# Antibody binding at an Actinocatenispora SH3 domain-containing protein

A lone tryptophan sits on a strand of this binding site, which also offers hydrophobic side chains, arginines and an acidic loop. The target is an SH3 domain-containing protein from Actinocatenispora, possibly a single domain of it, and the binder is an antibody Fv. All structures and binding effects here are computed, and none is measured.

Target: MLDTPSMSAVCGELPRAGETVLIGPSAGPHFAHSYWFRVSAVRPSGESGWVYLDGIDPLTDDSIERSLFVRIEGLVIRR

Starting Fv: VH: QITLKESGPTLVKPTQTLTLTCTFSGFSLTTSGIEVSWIRQPPGKALEWLASILGDDDKDYNPSLKSRLTVTKDTSKNQVVLTMTNMDPVDTATYYCARIRYTAFAYWGQGTLVTVSS VL: DIQMTQSPSSLSTSVGDRVTITCRASQDVSTVLAWYQQKPGKAPKLLIYDASNLQSGVASRFSGSGSGTDFTFTISSLQPEDVATYFCQQSLGDPWTFGQGTKLEIK

Predicted complex (target, then binder):
């Protein structure tokens, strides 16, 4: 596998803790709507091209941390 | 249930620093992922996003204005504070604070008109 | 900056008519586009988020569609209370940017 930037920009970027990402249908078939998600941790999933993102669910006011199973290629990192 | 309200001076002179306070209720700005923003609208013109602050104290600024803007919060008072330096008559606008839900501003304050004039 | 261009800039039509407003982004914004209504002296009101999703409490005569760079906002049957300025906003690219607005009036 080449480690060069010759890979197209359509290969998603792996986010880091403290970054905000767009979650929506492009990040997985189980997401219905787009929303901004603040990442507290990135954990390997064992599935190529997929990771778990941990963070507080911004759509509820209960401050409960969620783990999202996401396709890296379908993520957009804010900035 | 969620409300936001802007307060501060309505008249400032050119070169002065503007300080506006957004007081909100119905949520806390203490957890990551909750985001409050400042947006302004010059009379008869388009809205312009200025800055955002998140519950984990991360901040984002409009690049064209970043050198003039500071946003802070006081979570014990449920307040977000915008400071904008070196005010000019072109900065005359209604200033809003707003909260995002999903990817859009679902909750807005009533706005406060700030006039910059000698 | 991503420029948001609306068409038309103003529109005058009759109660009951179908109203269509378009918004074009200078870059691909995916579906991360919202539509707002603003009446004089009031804060904007969110109508549509994520291009096509109706905000809670908003009348079903309002709708949105599109993705990428071309978006459409529709009022299926214009009502007197719909007299306002309507504008789009993208929140994918930094800075977030708003359209210049479309002023809607009744003949």
């Amino acid at each position: 596998m080449l480690d060069t930037p010759s890979m197209s920009a359509v290969c998603g970027e792996l986010p880091r803790a403290g970054e905000t990402v767009l979650i929506g249908p492009s990040a997985g078939p189980h997401f219905a709507h787009s929303y901004w998600f603040r990442v507290s941790a990135v954990r390997p999933s064992g599935e190529s091209g997929w990771v778990y993102l941990d963070g507080i669910d911004p759509l509820t006011d209960d401050s409960i941390e969620r783990s999202l199973f996401v396709r890296i290629e379908g993520l957009v990192i804010r900035r | 249930q969620i409300t936001l309200k802007e307060s501060g001076p309505t008249l400032v002179k050119p070169t002065q620093t503007l300080t506006l306070t957004c007081t909100f209720s119905g949520f806390s700005l203490t957890t990551s992922g909750i985001e409050v923003s400042w947006i302004r609208q010059p009379p008869g013109k388009a809205l312009e996003w200025l800055a955002s602050i998140l519950g984990d104290d991360d901040k984002d600024y409009n690049p064209s204005l970043k050198s003039r803007l500071t946003v802070t919060k006081d979570t014990s008072k449920n307040q977000v504070v915008l400071t904008m330096t070196n005010m000019d008559p072109v900065d005359t606008a209604t200033y809003y604070c707003a909260r995002i839900r999903y990817t859009a501003f679902a909750y807005w304050g009533q706005g406060t008109l700030v006039t910059v004039s000698s | 900056d991503i420029q948001m261009t609306q068409s038309p800039s103003s529109l005058s039509t009759s109660v009951g008519d179908r109203v269509t407003i378009t918004c074009r982004a200078s870059q691909d914004v995916s579906t991360v586009l919202a539509w707002y209504q603003q009446k004089p002296g009031k804060a904007p009101k969110l109508l549509i988020y994520d291009a096509s999703n109706l905000q809670s409490g908003v009348a079903s005569r309002f709708s949105g569609s599109g993705s990428g760079t071309d978006f459409t906002f529709t009022i299926s049957s214009l009502q007197p209370e719909d007299v306002a300025t309507y504008f789009c906003q993208q929140s994918l690219g930094d800075p977030w940017t708003f359209g210049q607005g479309t002023k809607l009036e009744i003949k």

Numbering runs sequentially along each chain and follows no antibody scheme. Each variant is built from, and compared with, the best design so far, called the reference.

## The target's arginines and the strand around W36

Heavy-chain I34V+D56S+D60I changes a residue that grazes target P58 and the aspartates that form salt bridges with target R38 and R78. The variant is a far poorer predicted binder, with no reliable pose. Removing both charges opposite the arginines may be costly, though neither is shown to be essential.

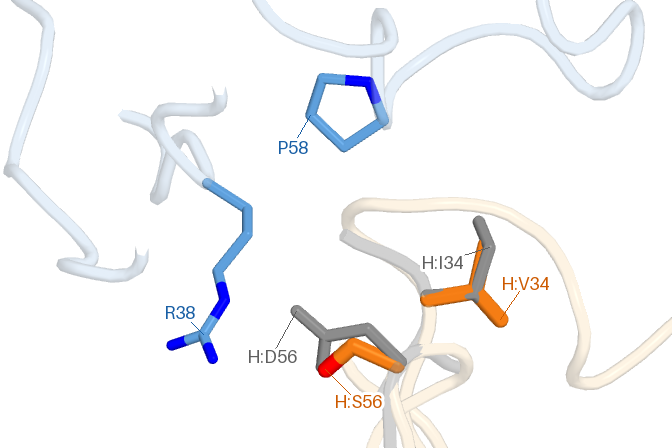
Heavy-chain D56S+I34V near target R38 and P58, with old side chains gray, new ones orange and target residues blue. Dashes in these pictures mark polar contacts in a single prediction; the text goes by what most predictions agree on, which may be fewer bonds.

Heavy-chain D56N + light-chain N53D alters the same partner of target R38, along with an asparagine that hydrogen-bonds to target H33. This too gives a far poorer predicted binder, which cannot be placed with confidence. Moving a negative charge between the chains may upset either polar contact.

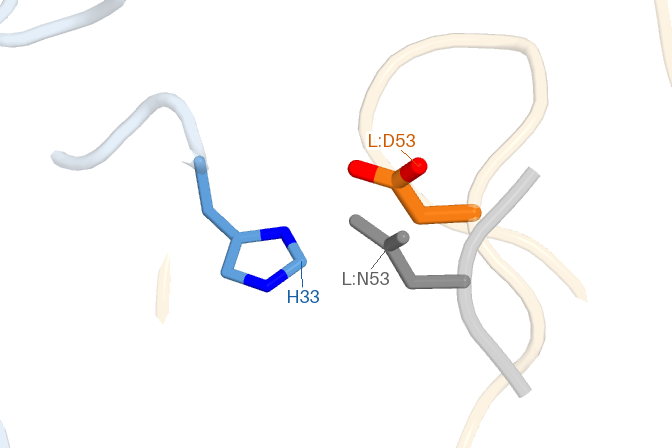
Light-chain N53D beside target H33.

In light-chain S91R+L92F, both original residues lightly touch target W36, and the leucine also brushes target L22 and V76. The result is a much poorer predicted binder without a dependable pose. The space beside the tryptophan may be too tight for the larger pair.

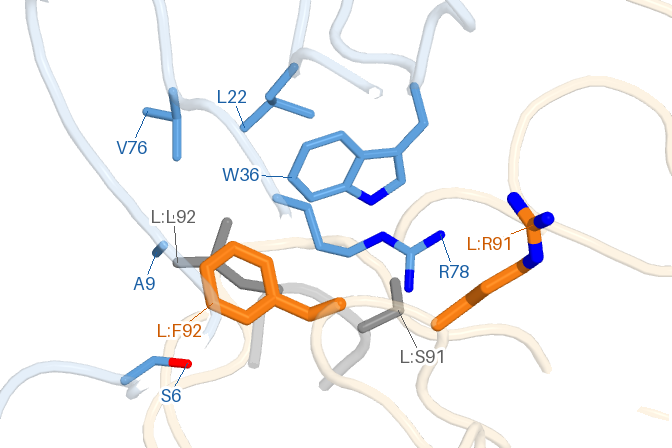
Light-chain S91R+L92F near target L22, W36, V76 and R78.

## CDR-H1 and the region around target I56

Heavy-chain T31N + light-chain D94N replaces a threonine that skims target I56 and S63 and an aspartate with no lasting contact. It is a better predicted binder and becomes the reference. Heavy-chain N31 rests against target I56 and hydrogen-bonds to the backbone of D57, while the backbone of light-chain N94 bonds to target S8. Heavy-chain D56 also gains packing against target R38. The added hydrogen bonds plausibly help, but the edits share the credit.

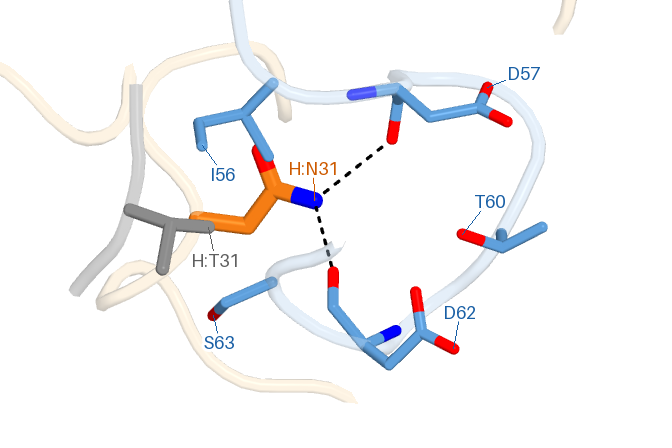
Heavy-chain T31N near target I56, D57, T60 and S63.

Heavy-chain G33L + light-chain Q27T+L92K changes a glycine at the fringe of target R38 and P58, a glutamine without a steady partner, and a leucine lying against target M7. A poorer predicted binder results. Heavy-chain L33 contacts target F37, R38 and I56 through P58, and light-chain K92 meets target V76. However, the pose shifts: heavy-chain N31 loses its bond to target D57, and heavy-chain D56 and D58 stop packing against target R38. The new contacts seem to displace more useful ones.

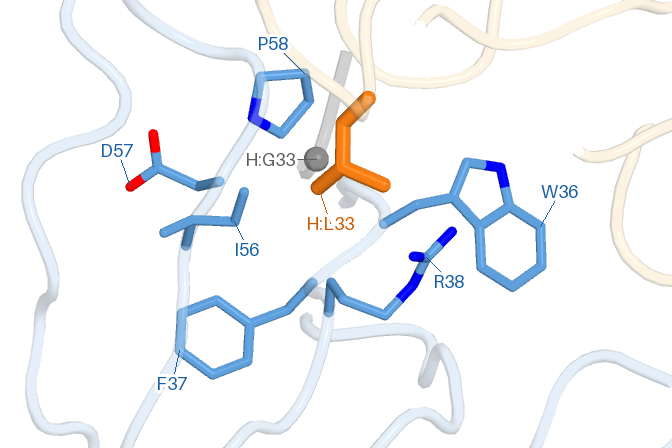
Heavy-chain G33L among target F37, R38, I56, D57 and P58.

## CDR-L1 and the hydrophobic patch

Of the residues changed in light-chain V29I+S30F+V32P, only V32 has a steady contact, against target L22. The variant is a better predicted binder, and all three edits carry forward. In a shifted pose, light-chain F30 covers target V10, L22, S26 and V76, P32 lies against target W36, and I29 grazes target A9. Heavy-chain Y102 gains a backbone-to-backbone hydrogen bond with target W36, and light-chain D28 engages target S8 and A9. Hydrophobic burial and backbone pairing apparently outweigh the loss of salt bridges from heavy-chain D60 to target R78 and heavy-chain R99 to target D61.

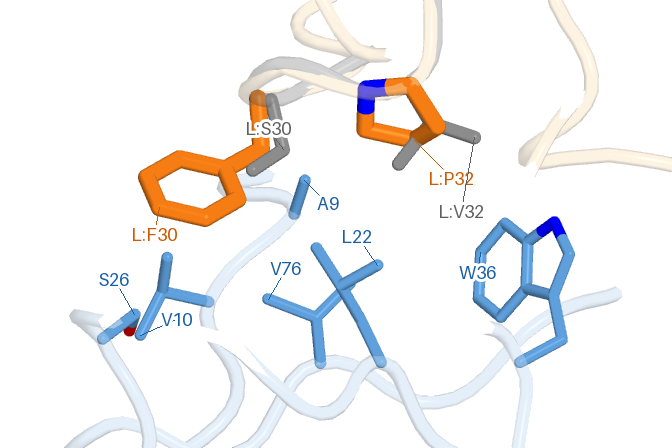
Light-chain S30F+V32P near target V10, L22, S26, W36 and V76, with the old binder laid onto the new pose.

## CDR-H3 and the surrounding loops

Heavy-chain F105L+A106G shrinks two CDR-H3 residues that have no persistent contact with the target. This yields a better predicted binder, the new reference. Neither replacement makes steady contact either. Elsewhere, light-chain S91 gains a hydrogen bond to target W36, light-chain Y49 meets target S34, and heavy-chain N31 packs against target I56. Heavy-chain N31 and R101 lose bonds to the target backbone at T60 and L59, and light-chain D28 loses packing against target S8. The effect may be indirect, through loop shape, but the contacts do not settle it.

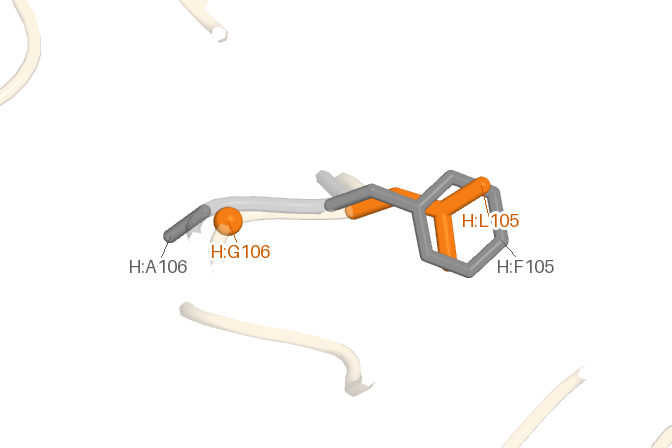
Heavy-chain F105L+A106G, with no target residue near enough to draw.

Heavy-chain Y102I + light-chain N94W replaces a tyrosine that lies against target H33, S34, Y35 and L59 and pairs with the W36 backbone, plus an asparagine that brushes target R79. The variant is a far poorer predicted binder and has no trustworthy pose. Isoleucine may fail to cover the surface under the ring, or the new tryptophan may crowd the target's C-terminal end.

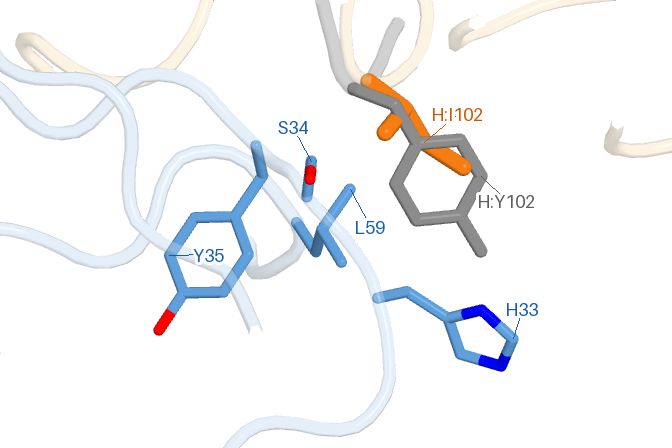
Heavy-chain Y102I near target H33, S34, Y35 and L59.

Light-chain D50W+G93T changes an aspartate that touches and hydrogen-bonds to target S34, and a glycine just within reach of target R79. Together they make a much poorer predicted binder, whose placement is uncertain. A bulky indole probably fits badly where a short polar side chain meets serine, although losing glycine's flexibility could also matter.

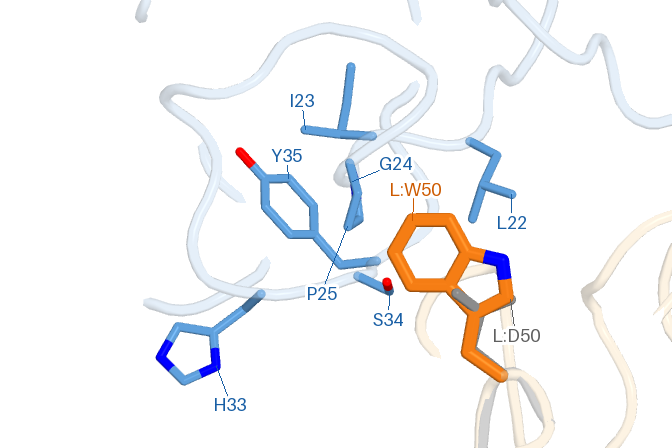
Light-chain D50W, laid onto the reference pose, near target L22, H33, S34 and Y35.

## The target's terminal segments and acidic loop

Heavy-chain N31E + light-chain D28N alters the asparagine that engages target I56 and the D57 backbone, and an aspartate now only skimming target A9. It is a poorer predicted binder. Heavy-chain E31 merely grazes target I56 and S63, and light-chain N28 brushes target M7. Light-chain F30 loses packing against target A9, and light-chain L92 loses backbone pairing with target R79, though heavy-chain D56 regains packing against target R38. Glutamate lacks asparagine's side-chain hydrogen-bond donor and may be repelled by the acidic loop.

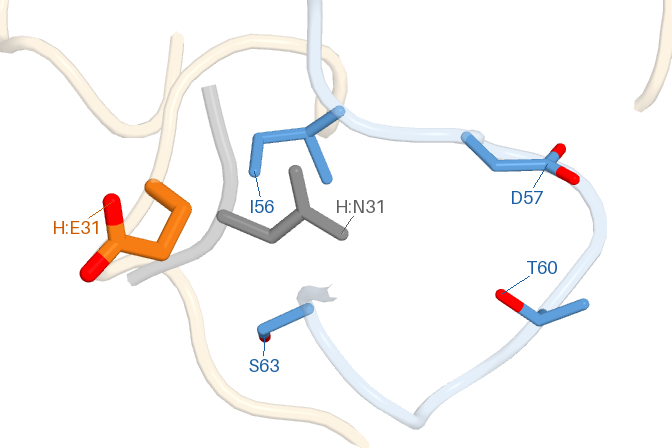
Heavy-chain N31E near target I56, D57, T60 and S63.

## CDR-H3 and CDR-L3

Heavy-chain I100N+Y102Q changes an isoleucine with no steady contact and the tyrosine spanning target H33 through W36 and L59. What emerges is a far poorer predicted binder with no settled pose. Glutamine probably cannot replace the ring's broad packing, and the other edit may disturb the loop itself.

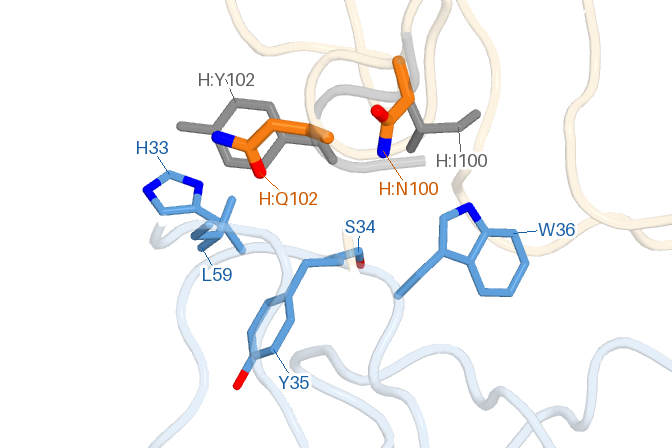
Heavy-chain I100N+Y102Q near target H33, S34, Y35, W36 and L59.

In heavy-chain D60E + light-chain N94S, the aspartate no longer has a regular partner and the asparagine only brushes target R79. The variant is a better predicted binder and takes over as the reference. Light-chain S94 pairs backbone to backbone with target R79, while heavy-chain E60 makes no lasting contact. Heavy-chain R101 recovers its bond to target L59, and light-chain F30 regains packing against target L22 and S26. Heavy-chain N31 and Y102 lose packing against target I56 and S34 respectively, and heavy-chain D56 loses its salt bridge. The small serine may let the backbones approach, though its effect is not isolated.

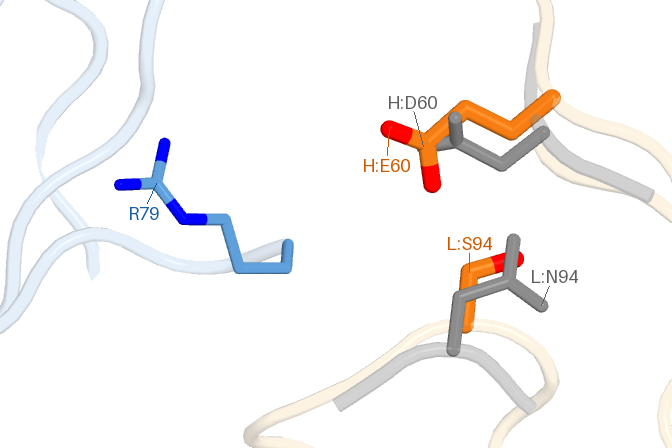
Heavy-chain D60E + light-chain N94S, with target R79.

Heavy-chain R101G + light-chain S91Y replaces the hydrogen-bond partners of the target's L59 backbone and W36, respectively. This is a far poorer predicted binder, lacking a reliable pose. Glycine may loosen CDR-H3, and tyrosine, like arginine earlier, may be too large beside the tryptophan.

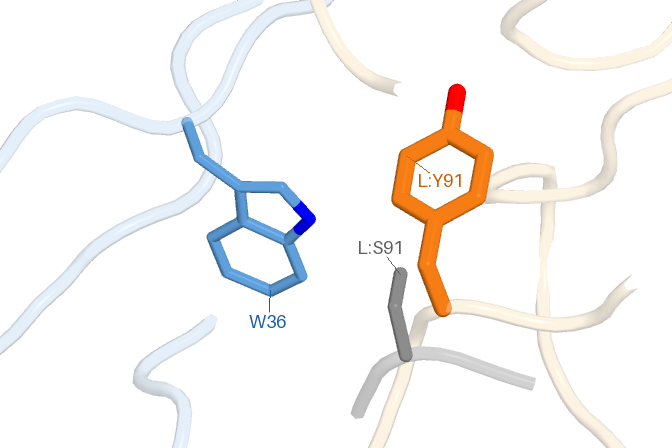
Light-chain S91Y beside target W36.

## The aromatic contacts of both chains

Heavy-chain Y102R + light-chain F30Y changes the ring against target H33, Y35 and L59 and the ring over target V10, L22, S26 and V76. The pair gives a much poorer predicted binder that cannot be confidently positioned. A charge at the first site or a hydroxyl at the second may be hard to bury.

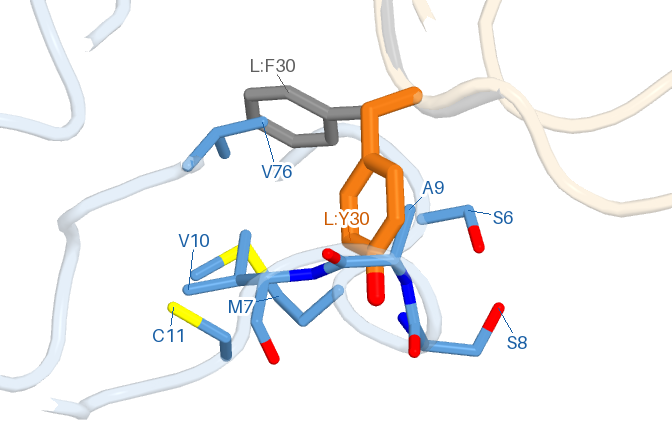
Light-chain F30Y, laid onto the reference pose, near target S8, A9, V10 and V76.

Heavy-chain Y102Q + light-chain F30G removes both rings from those same contacts. Again the variant is a far poorer predicted binder with no dependable pose, probably because both patches lose their aromatic cover.

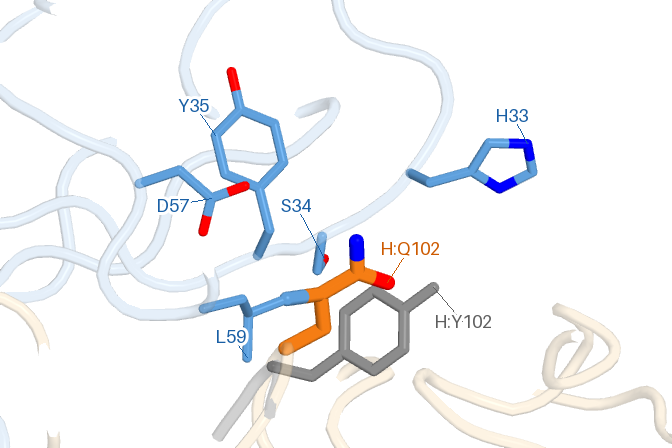
Heavy-chain Y102Q near target H33, S34, Y35, D57 and L59.

## The whole interface

The best design carries heavy-chain T31N+D60E+F105L+A106G and light-chain V29I+S30F+V32P+D94S. It is a far better predicted binder than the start, and its interface is modelled with confidence.

Final Fv: VH: QITLKESGPTLVKPTQTLTLTCTFSGFSLTNSGIEVSWIRQPPGKALEWLASILGDDDKEYNPSLKSRLTVTKDTSKNQVVLTMTNMDPVDTATYYCARIRYTALGYWGQGTLVTVSS VL: DIQMTQSPSSLSTSVGDRVTITCRASQDIFTPLAWYQQKPGKAPKLLIYDASNLQSGVASRFSGSGSGTDFTFTISSLQPEDVATYFCQQSLGSPWTFGQGTKLEIK

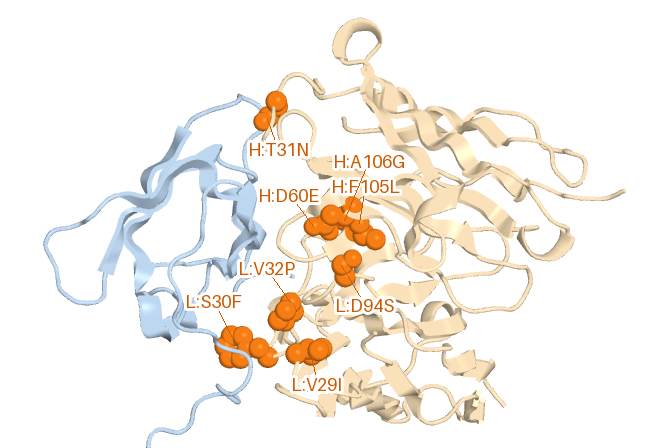
The final complex, with the target pale blue, the binder pale orange and side chains that differ from the start as orange spheres.

The predictions favor an aromatic ring on each of two patches: heavy-chain Y102 against target H33, Y35 and L59, and light-chain F30 over target V10, L22 and V76. Target W36 suits compact neighbors, namely heavy-chain T103 and light-chain P32 and S91. Short polar side chains are favored at heavy-chain 31 and light-chain 50 and 94, with the backbones of light-chain L92 and S94 pairing with target R79.

The favored design also matches charges. Heavy-chain E35, D58 and R99 form salt bridges with target R78, R38 and D61 respectively, and heavy-chain R101 bonds to the backbone of target L59. The starting bridges from heavy-chain D56 and D60 can lapse, although variants that neutralize those residues fare badly.

The predictions disfavor replacing heavy-chain Y102, placing an acid at heavy-chain 31, and adding bulk at heavy-chain 33 or light-chain 50, 91 and 94. Because every variant combines edits, each preference at a single position remains an inference.